Engineer: The target is a TonB C-terminal domain-containing protein from Brumimicrobium. The site spans a helix, a nearby strand and the surrounding loops, and the binder is a nanobody.

Target: MLILPFFLFSQVEDTTIVLYPDIEAKFPGGPTEMKRFIIDNLEYPKIEFETIPDGRIFIEFIVNLDGSIEQVKTREEGVKELDNAYIEVIKNMPNWIPAEVNGVKVRSRGILPFRICFQ

Starting nanobody: EVQLVESGGGLVQAGGSLRLSCAASGFTFEFSIMGWYRQAPGKQRVVVASIDPRGYAIYSNSVKGRFTISRDNAKNTVYLQMNSLKPEDTAVYYCAKQAFIDLPGDPDAQDYWGQGTQVTVSS

Structure prediction before any mutation:
Amino acid sequence: MLILPFFLFSQVEDTTIVLYPDIEAKFPGGPTEMKRFIIDNLEYPKIEFETIPDGRIFIEFIVNLDGSIEQVKTREEGVKELDNAYIEVIKNMPNWIPAEVNGVKVRSRGILPFRICFQ
Amino acid sequence: EVQLVESGGGLVQAGGSLRLSCAASGFTFEFSIMGWYRQAPGKQRVVVASIDPRGYAIYSNSVKGRFTISRDNAKNTVYLQMNSLKPEDTAVYYCAKQAFIDLPGDPDAQDYWGQGTQVTVSS
């Protein structure tokens, strides 16, 4: 019985991230539906801040060829419980429409900026 | 056109209470961070409290424990309950709006302030 030894090669090719796709990855339904999803699914930490935090939290993630999300992290470490609330909502997103180069789907990086308070 | 209309200001004795309201229109209120700023004569406008789309509130240290911000998304209205008022709270209070998610090219991303309402706390 013929056994094909090529099955092992497919495990290596999933790591490439395209920095500048010609079509960016998109949340299904566009920015309005993305905002609605985030707001409807964000679960707040039950903590008090000693001071009013200001600025933005940047969440970085990878959009895979199938549109799935992985490697969700903050750009800079902040208040752990707050960072985790934003990370968790991004992890629970539906599959995105993946980025493309010349009509071919590619893995790409997404970045979402959240404002914490009025500044 | 974005509109933020404050009400509920006035003259009150120290130790008293006031409730400010801000009626909002012209943007997607439920997607916005709402806030209250104040400006005393000759001073910079400073943040008093803010509240995000899900009701998470943040306060300056000077008002924490005395003031409560809240929102009613059904009425497009944000409130500031001010208790235990001090003469140092005397200022014009401004309702403010900002985007929660600051996407490039989003017309809702621009910040707006209301015209303000005067609060005067007498000793």

Analyst: All structures and outcomes here are computed predictions rather than measurements. Numbering runs sequentially along each chain, with no antibody scheme.

Engineer: In the binder's CDR2, Y56 rests against target Y44 and F49. What does Y56→I do?

Analyst: It scores below the starting design. Isoleucine keeps target Y44 but loses F49, probably because it cannot span both rings.

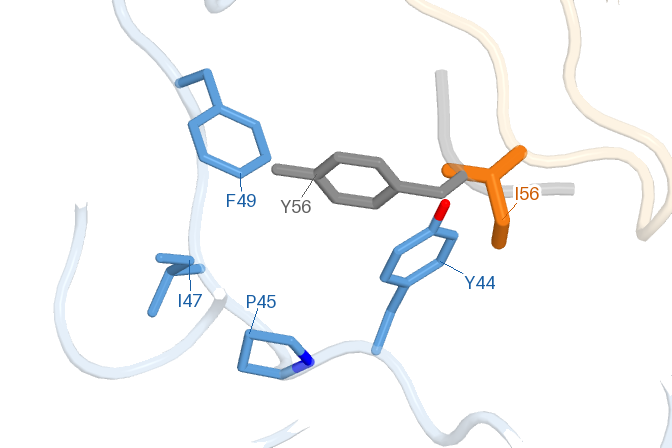
Y56→I beside target Y44 and F49, with the old side chain gray, the new one orange and target residues blue. Only one of the repeated predictions is pictured each time, with dashes for its possible hydrogen bonds; the discussion ignores those that don't recur across predictions.

Engineer: And R54→Y? That arginine touches target I39 and Y44 and hydrogen-bonds to the I39 backbone.

Analyst: It is predicted to be tolerated, without gain, so R54 stays. Tyrosine preserves those contacts and adds target L42 and a hydrogen bond to the I38 backbone, additions that apparently bring no net benefit.

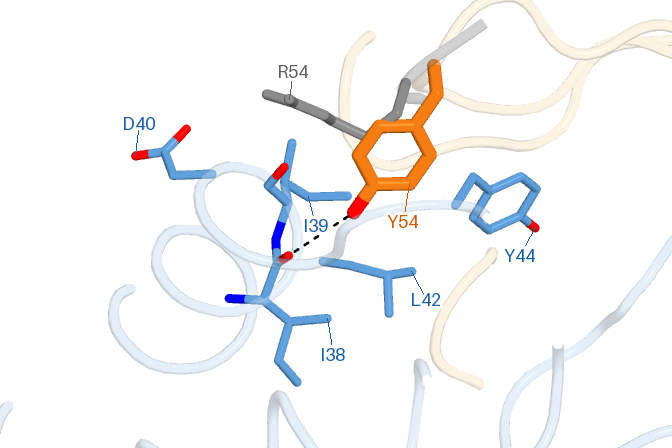
R54→Y with target I38, I39, L42 and Y44.

Engineer: CDR3's D111 forms a salt bridge with target R115. How does D111→S fare?

Analyst: It comes out about level and is not kept. Serine has no steady target contact, but binder D102 gains a bridge to target R115, which may compensate.

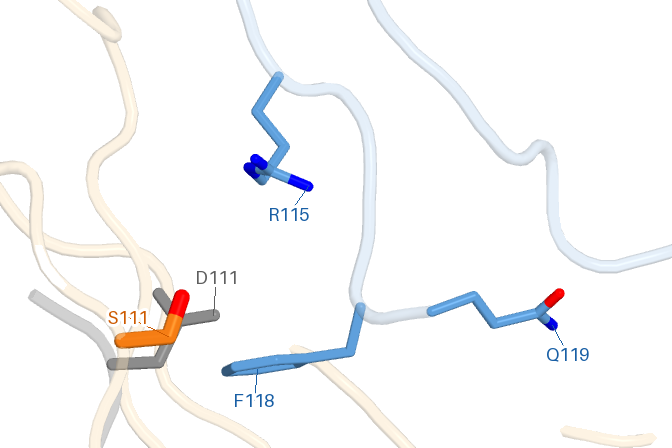
D111→S near target R115, F118 and Q119.

Engineer: What about I33→Q in CDR1, where isoleucine lies against target R115?

Analyst: That is predicted to impair binding. Glutamine only grazes target R115, C117 and F118, suggesting that a flexible polar side chain fits less snugly here.

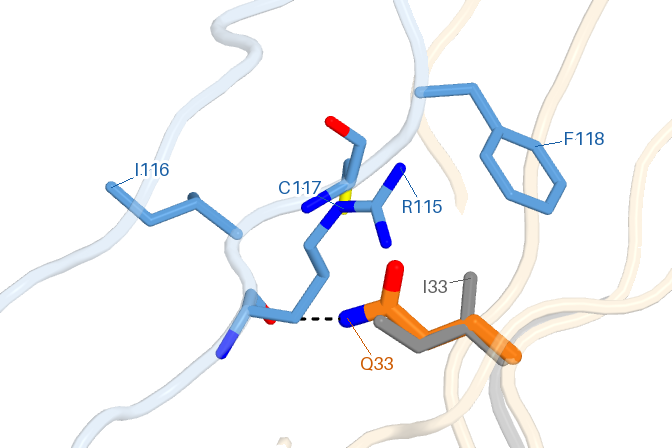
I33→Q with target R115, C117 and F118.

Engineer: Suppose binder D111, the partner of target R115, takes a ring: D111→Y.

Analyst: The candidate scores level with the start, so D111 remains. Tyrosine finds no lasting partner. Binder D102 again bridges to target R115, perhaps covering the loss, and binder I33 reaches target F118.

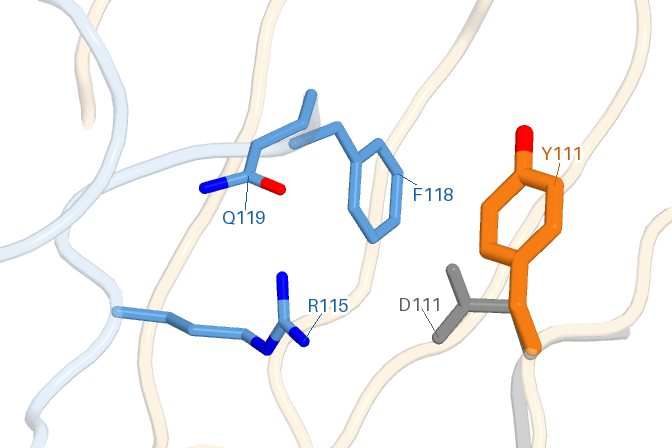
D111→Y near target R115, F118 and Q119.

Engineer: CDR1's F31 lies across T32, K35, R36 and I39 of the target helix. What happens with F31→D?

Analyst: It comes out behind in the prediction. Aspartate pairs with target R36 and still touches I39, but loses T32 and K35. The salt bridge seems a poor trade for the ring's broad coverage.

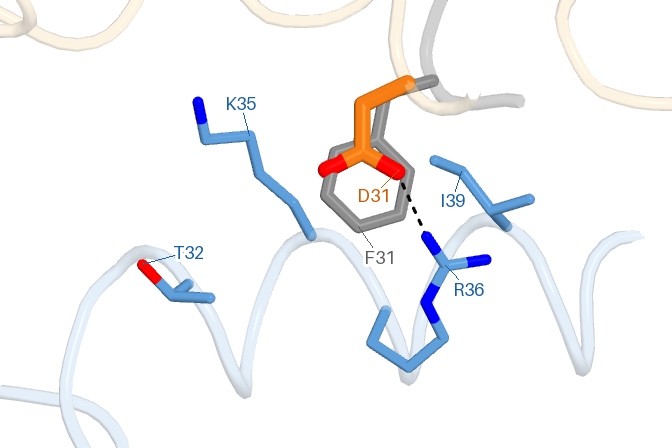
F31→D with target T32, K35, R36 and I39.

Engineer: Y112 in CDR3 has no steady target contact. Does Y112→W matter?

Analyst: It is predicted to be neutral and is left out. Binder D102 gains the bridge to target R115, but tryptophan stays off the interface, which probably explains the tie.

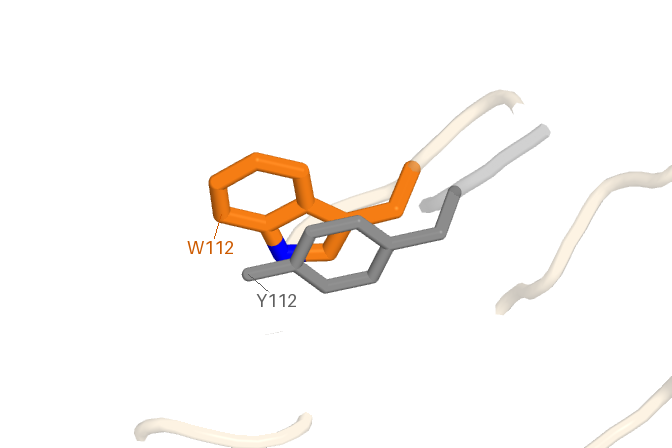
Y112→W, with no target residue close enough to draw.

Engineer: Consider Q98→D, F100→I and I101→A together in CDR3. Q98 touches target R115, F100 meets target I39 and L42 and bonds backbone to backbone with R115, and I101 contacts target K35, I38 and F114.

Analyst: The combination scores below the start. Binder D98 pairs with target R115. Binder I100 keeps the backbone bond and meets target K35, I38 and I39, while binder A101 retains only target F114. Lost hydrophobic bulk may outweigh the new charge pairing, though no change is isolated.

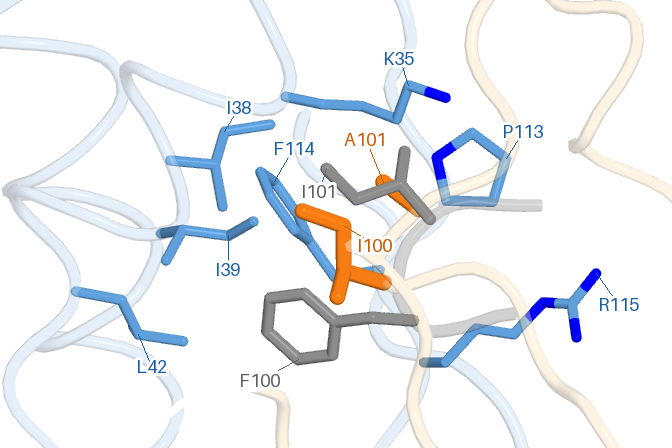
F100→I and I101→A with target K35, I38, I39 and F114.

Engineer: How about binder I33→A, Q98→R and D102→S? All three original residues touch target R115, and D102 also has a salt bridge to target R56 and a backbone hydrogen bond with P113.

Analyst: Together they are predicted to be damaging. Binder A33 touches target C117, and the new arginine sits near the positive target R115. Serine keeps the backbone bond but trades the target R56 bridge for a hydrogen bond. Poorer charge matching is plausible, but no single change can be blamed.

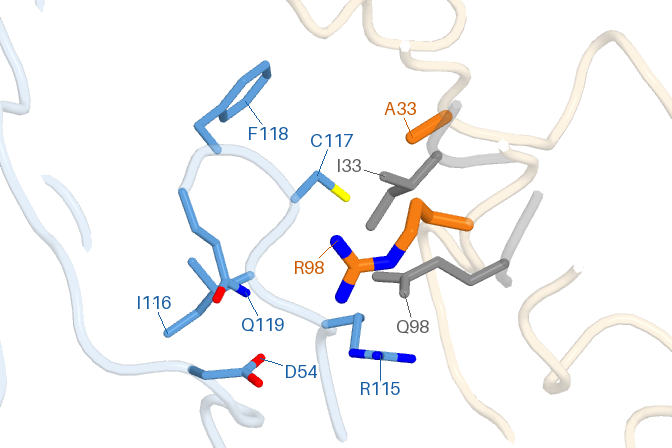
Q98→R and I33→A near target R115, C117 and Q119.

Engineer: CDR2's D52 touches and hydrogen-bonds to target Y44. What does D52→F give?

Analyst: It is predicted to improve binding and becomes the best design so far. Phenylalanine nestles against target Y44 and I116, a largely nonpolar patch that probably suits a ring better than a charge. Binder V47 also gains target I52, and binder R54 gains target D40, though binder I101 loses target I38.

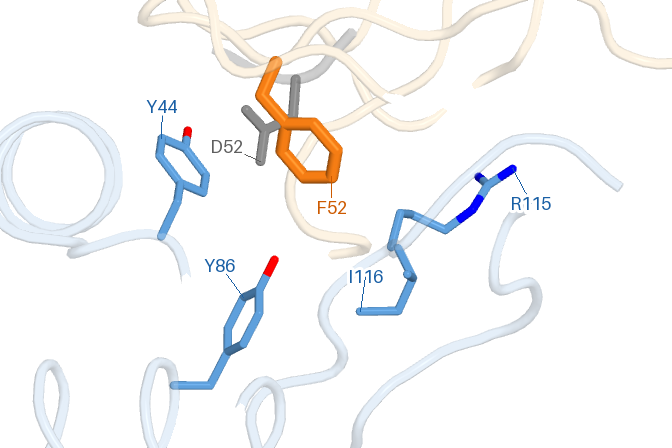
D52→F with target Y44, Y86 and I116.

Engineer: With F52 in place, take R54→K, I58→L and Q98→R. Binder R54 contacts target I39 and bonds to the D40 backbone. Binder I58 touches target F49, I52 and P53, and binder Q98 hydrogen-bonds to target R115 and the F118 backbone.

Analyst: This candidate comes out ahead in the prediction, and all three changes carry forward. Lysine forms a salt bridge with target D40, leucine keeps target F49 and I52, and arginine bonds to the target Q119 backbone despite the nearby R115 charge. Binder Y37 also reaches target Q119, and binder D108 pairs with target K35. These gains may outweigh the repulsion, but the credit belongs to the set.

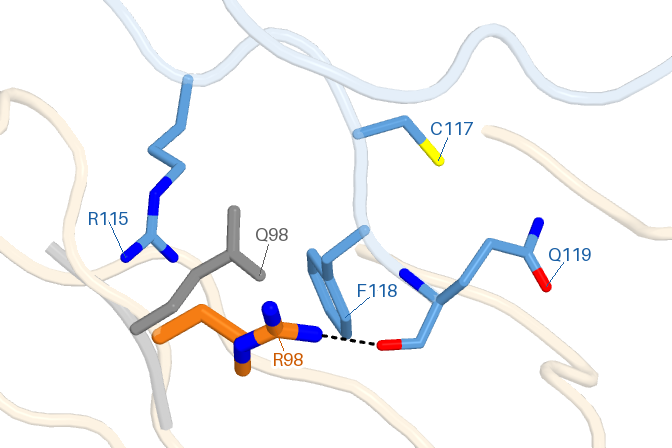
Q98→R with target R115, C117, F118 and Q119.

Engineer: Binder A99 now sits against target R115. And A99→W?

Analyst: It scores far below the best design so far. Tryptophan still touches target R115, but binder I33, F100 and I101 lose target R115, F114 and L112 respectively. Despite gains elsewhere, its bulk probably unsettles CDR3 along the strand.

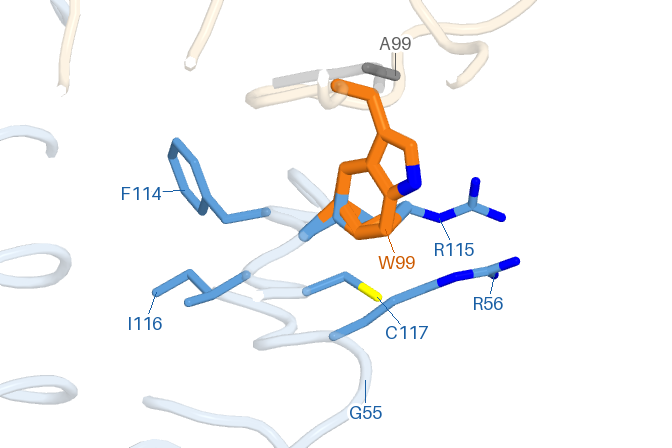
A99→W among target R56, F114, R115 and I116.

Engineer: CDR3's A109 only brushes target R115. What of A109→D?

Analyst: It comes out behind in the prediction. Aspartate makes the same marginal contact, so the contacts do not explain the result.

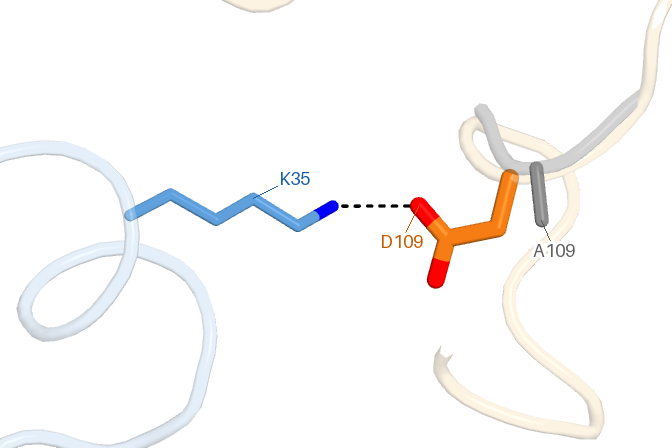
A109→D near target K35.

Engineer: What if A109→D comes with F100→L and G105→D? Binder F100 currently touches target I38, I39, L42 and F114, while binder G105 has no steady partner.

Analyst: The set is predicted to impair binding. Leucine keeps the backbone bond but, of that hydrophobic cluster, only target I39. Binder D109 replaces D108 in pairing with target K35, and binder D105 finds no partner. Losing the ring may hurt, though A109→D already scores lower alone.

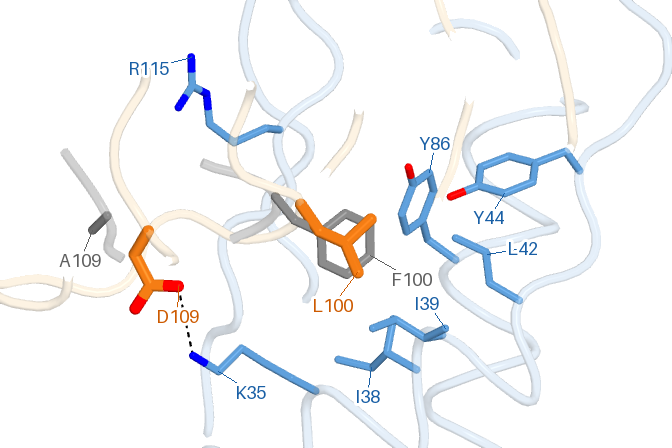
F100→L and A109→D with target K35, I38, I39 and L42.

Engineer: In CDR2, P53 leans on target I39. How does P53→M do?

Analyst: It scores above the best design so far and is kept. Methionine also touches target I39, while binder K54 swaps its target D40 salt bridge for a backbone hydrogen bond, and binder F100 trades target L42 for K35. A flexible nonpolar side chain may settle better against the helix, but the contacts give no clear cause.

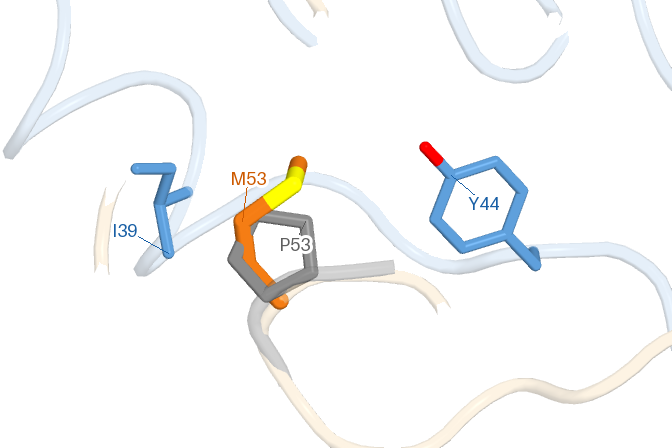
P53→M with target I39 and Y44.

Engineer: CDR3's D106 forms a salt bridge with target K35. What follows from D106→I?

Analyst: It is predicted to be severely damaging. Isoleucine hardly reaches target K35, and binder L103 loses that lysine too. The charge pair probably anchors this stretch of the loop.

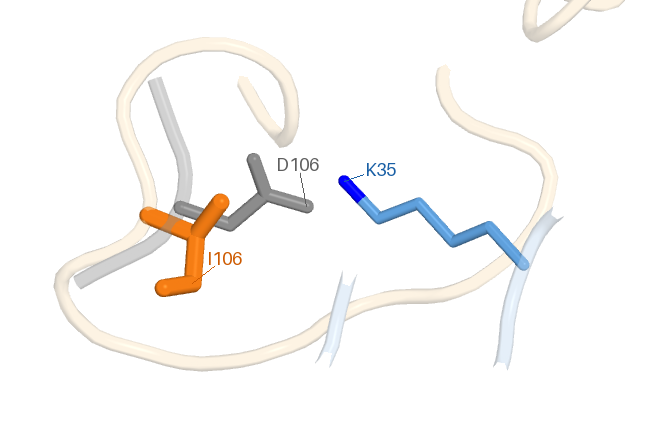
D106→I beside target K35.

Engineer: Which design is best overall?

Analyst: The one carrying D52→F, P53→M, R54→K, I58→L and Q98→R. It scores far above the start, with a confidently predicted interface.

Final nanobody: EVQLVESGGGLVQAGGSLRLSCAASGFTFEFSIMGWYRQAPGKQRVVVASIFMKGYALYSNSVKGRFTISRDNAKNTVYLQMNSLKPEDTAVYYCAKRAFIDLPGDPDAQDYWGQGTQVTVSS

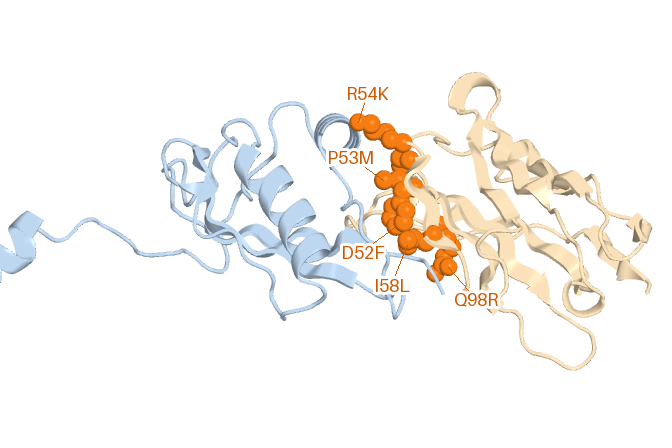
The final complex, with the target pale blue, the binder pale orange and side chains that differ from the start as orange spheres.

Engineer: So what does this target want from a binder?

Analyst: The predictions favor nonpolar coverage of the helix and adjoining loop: aromatic rings at binder 31, 52 and 56 around target I39 and Y44, with methionine at binder 53. In CDR3, they favor a small residue at 99 and an acid at 106 facing target K35.

Combined changes suggest, less firmly, keeping bulky hydrophobes at binder 100 and 101 and an acid at 102 facing target R56, along a stretch that bonds to the target strand's backbone. Binder K54, L58 and R98 are supported only as a group, while 111 and 112 tolerate the substitutions tried.

The predictions disfavor bulk at binder 99, glutamine at 33, isoleucine at 56, aspartate at 31 or 109, and replacing the acid at 106 with a hydrophobe.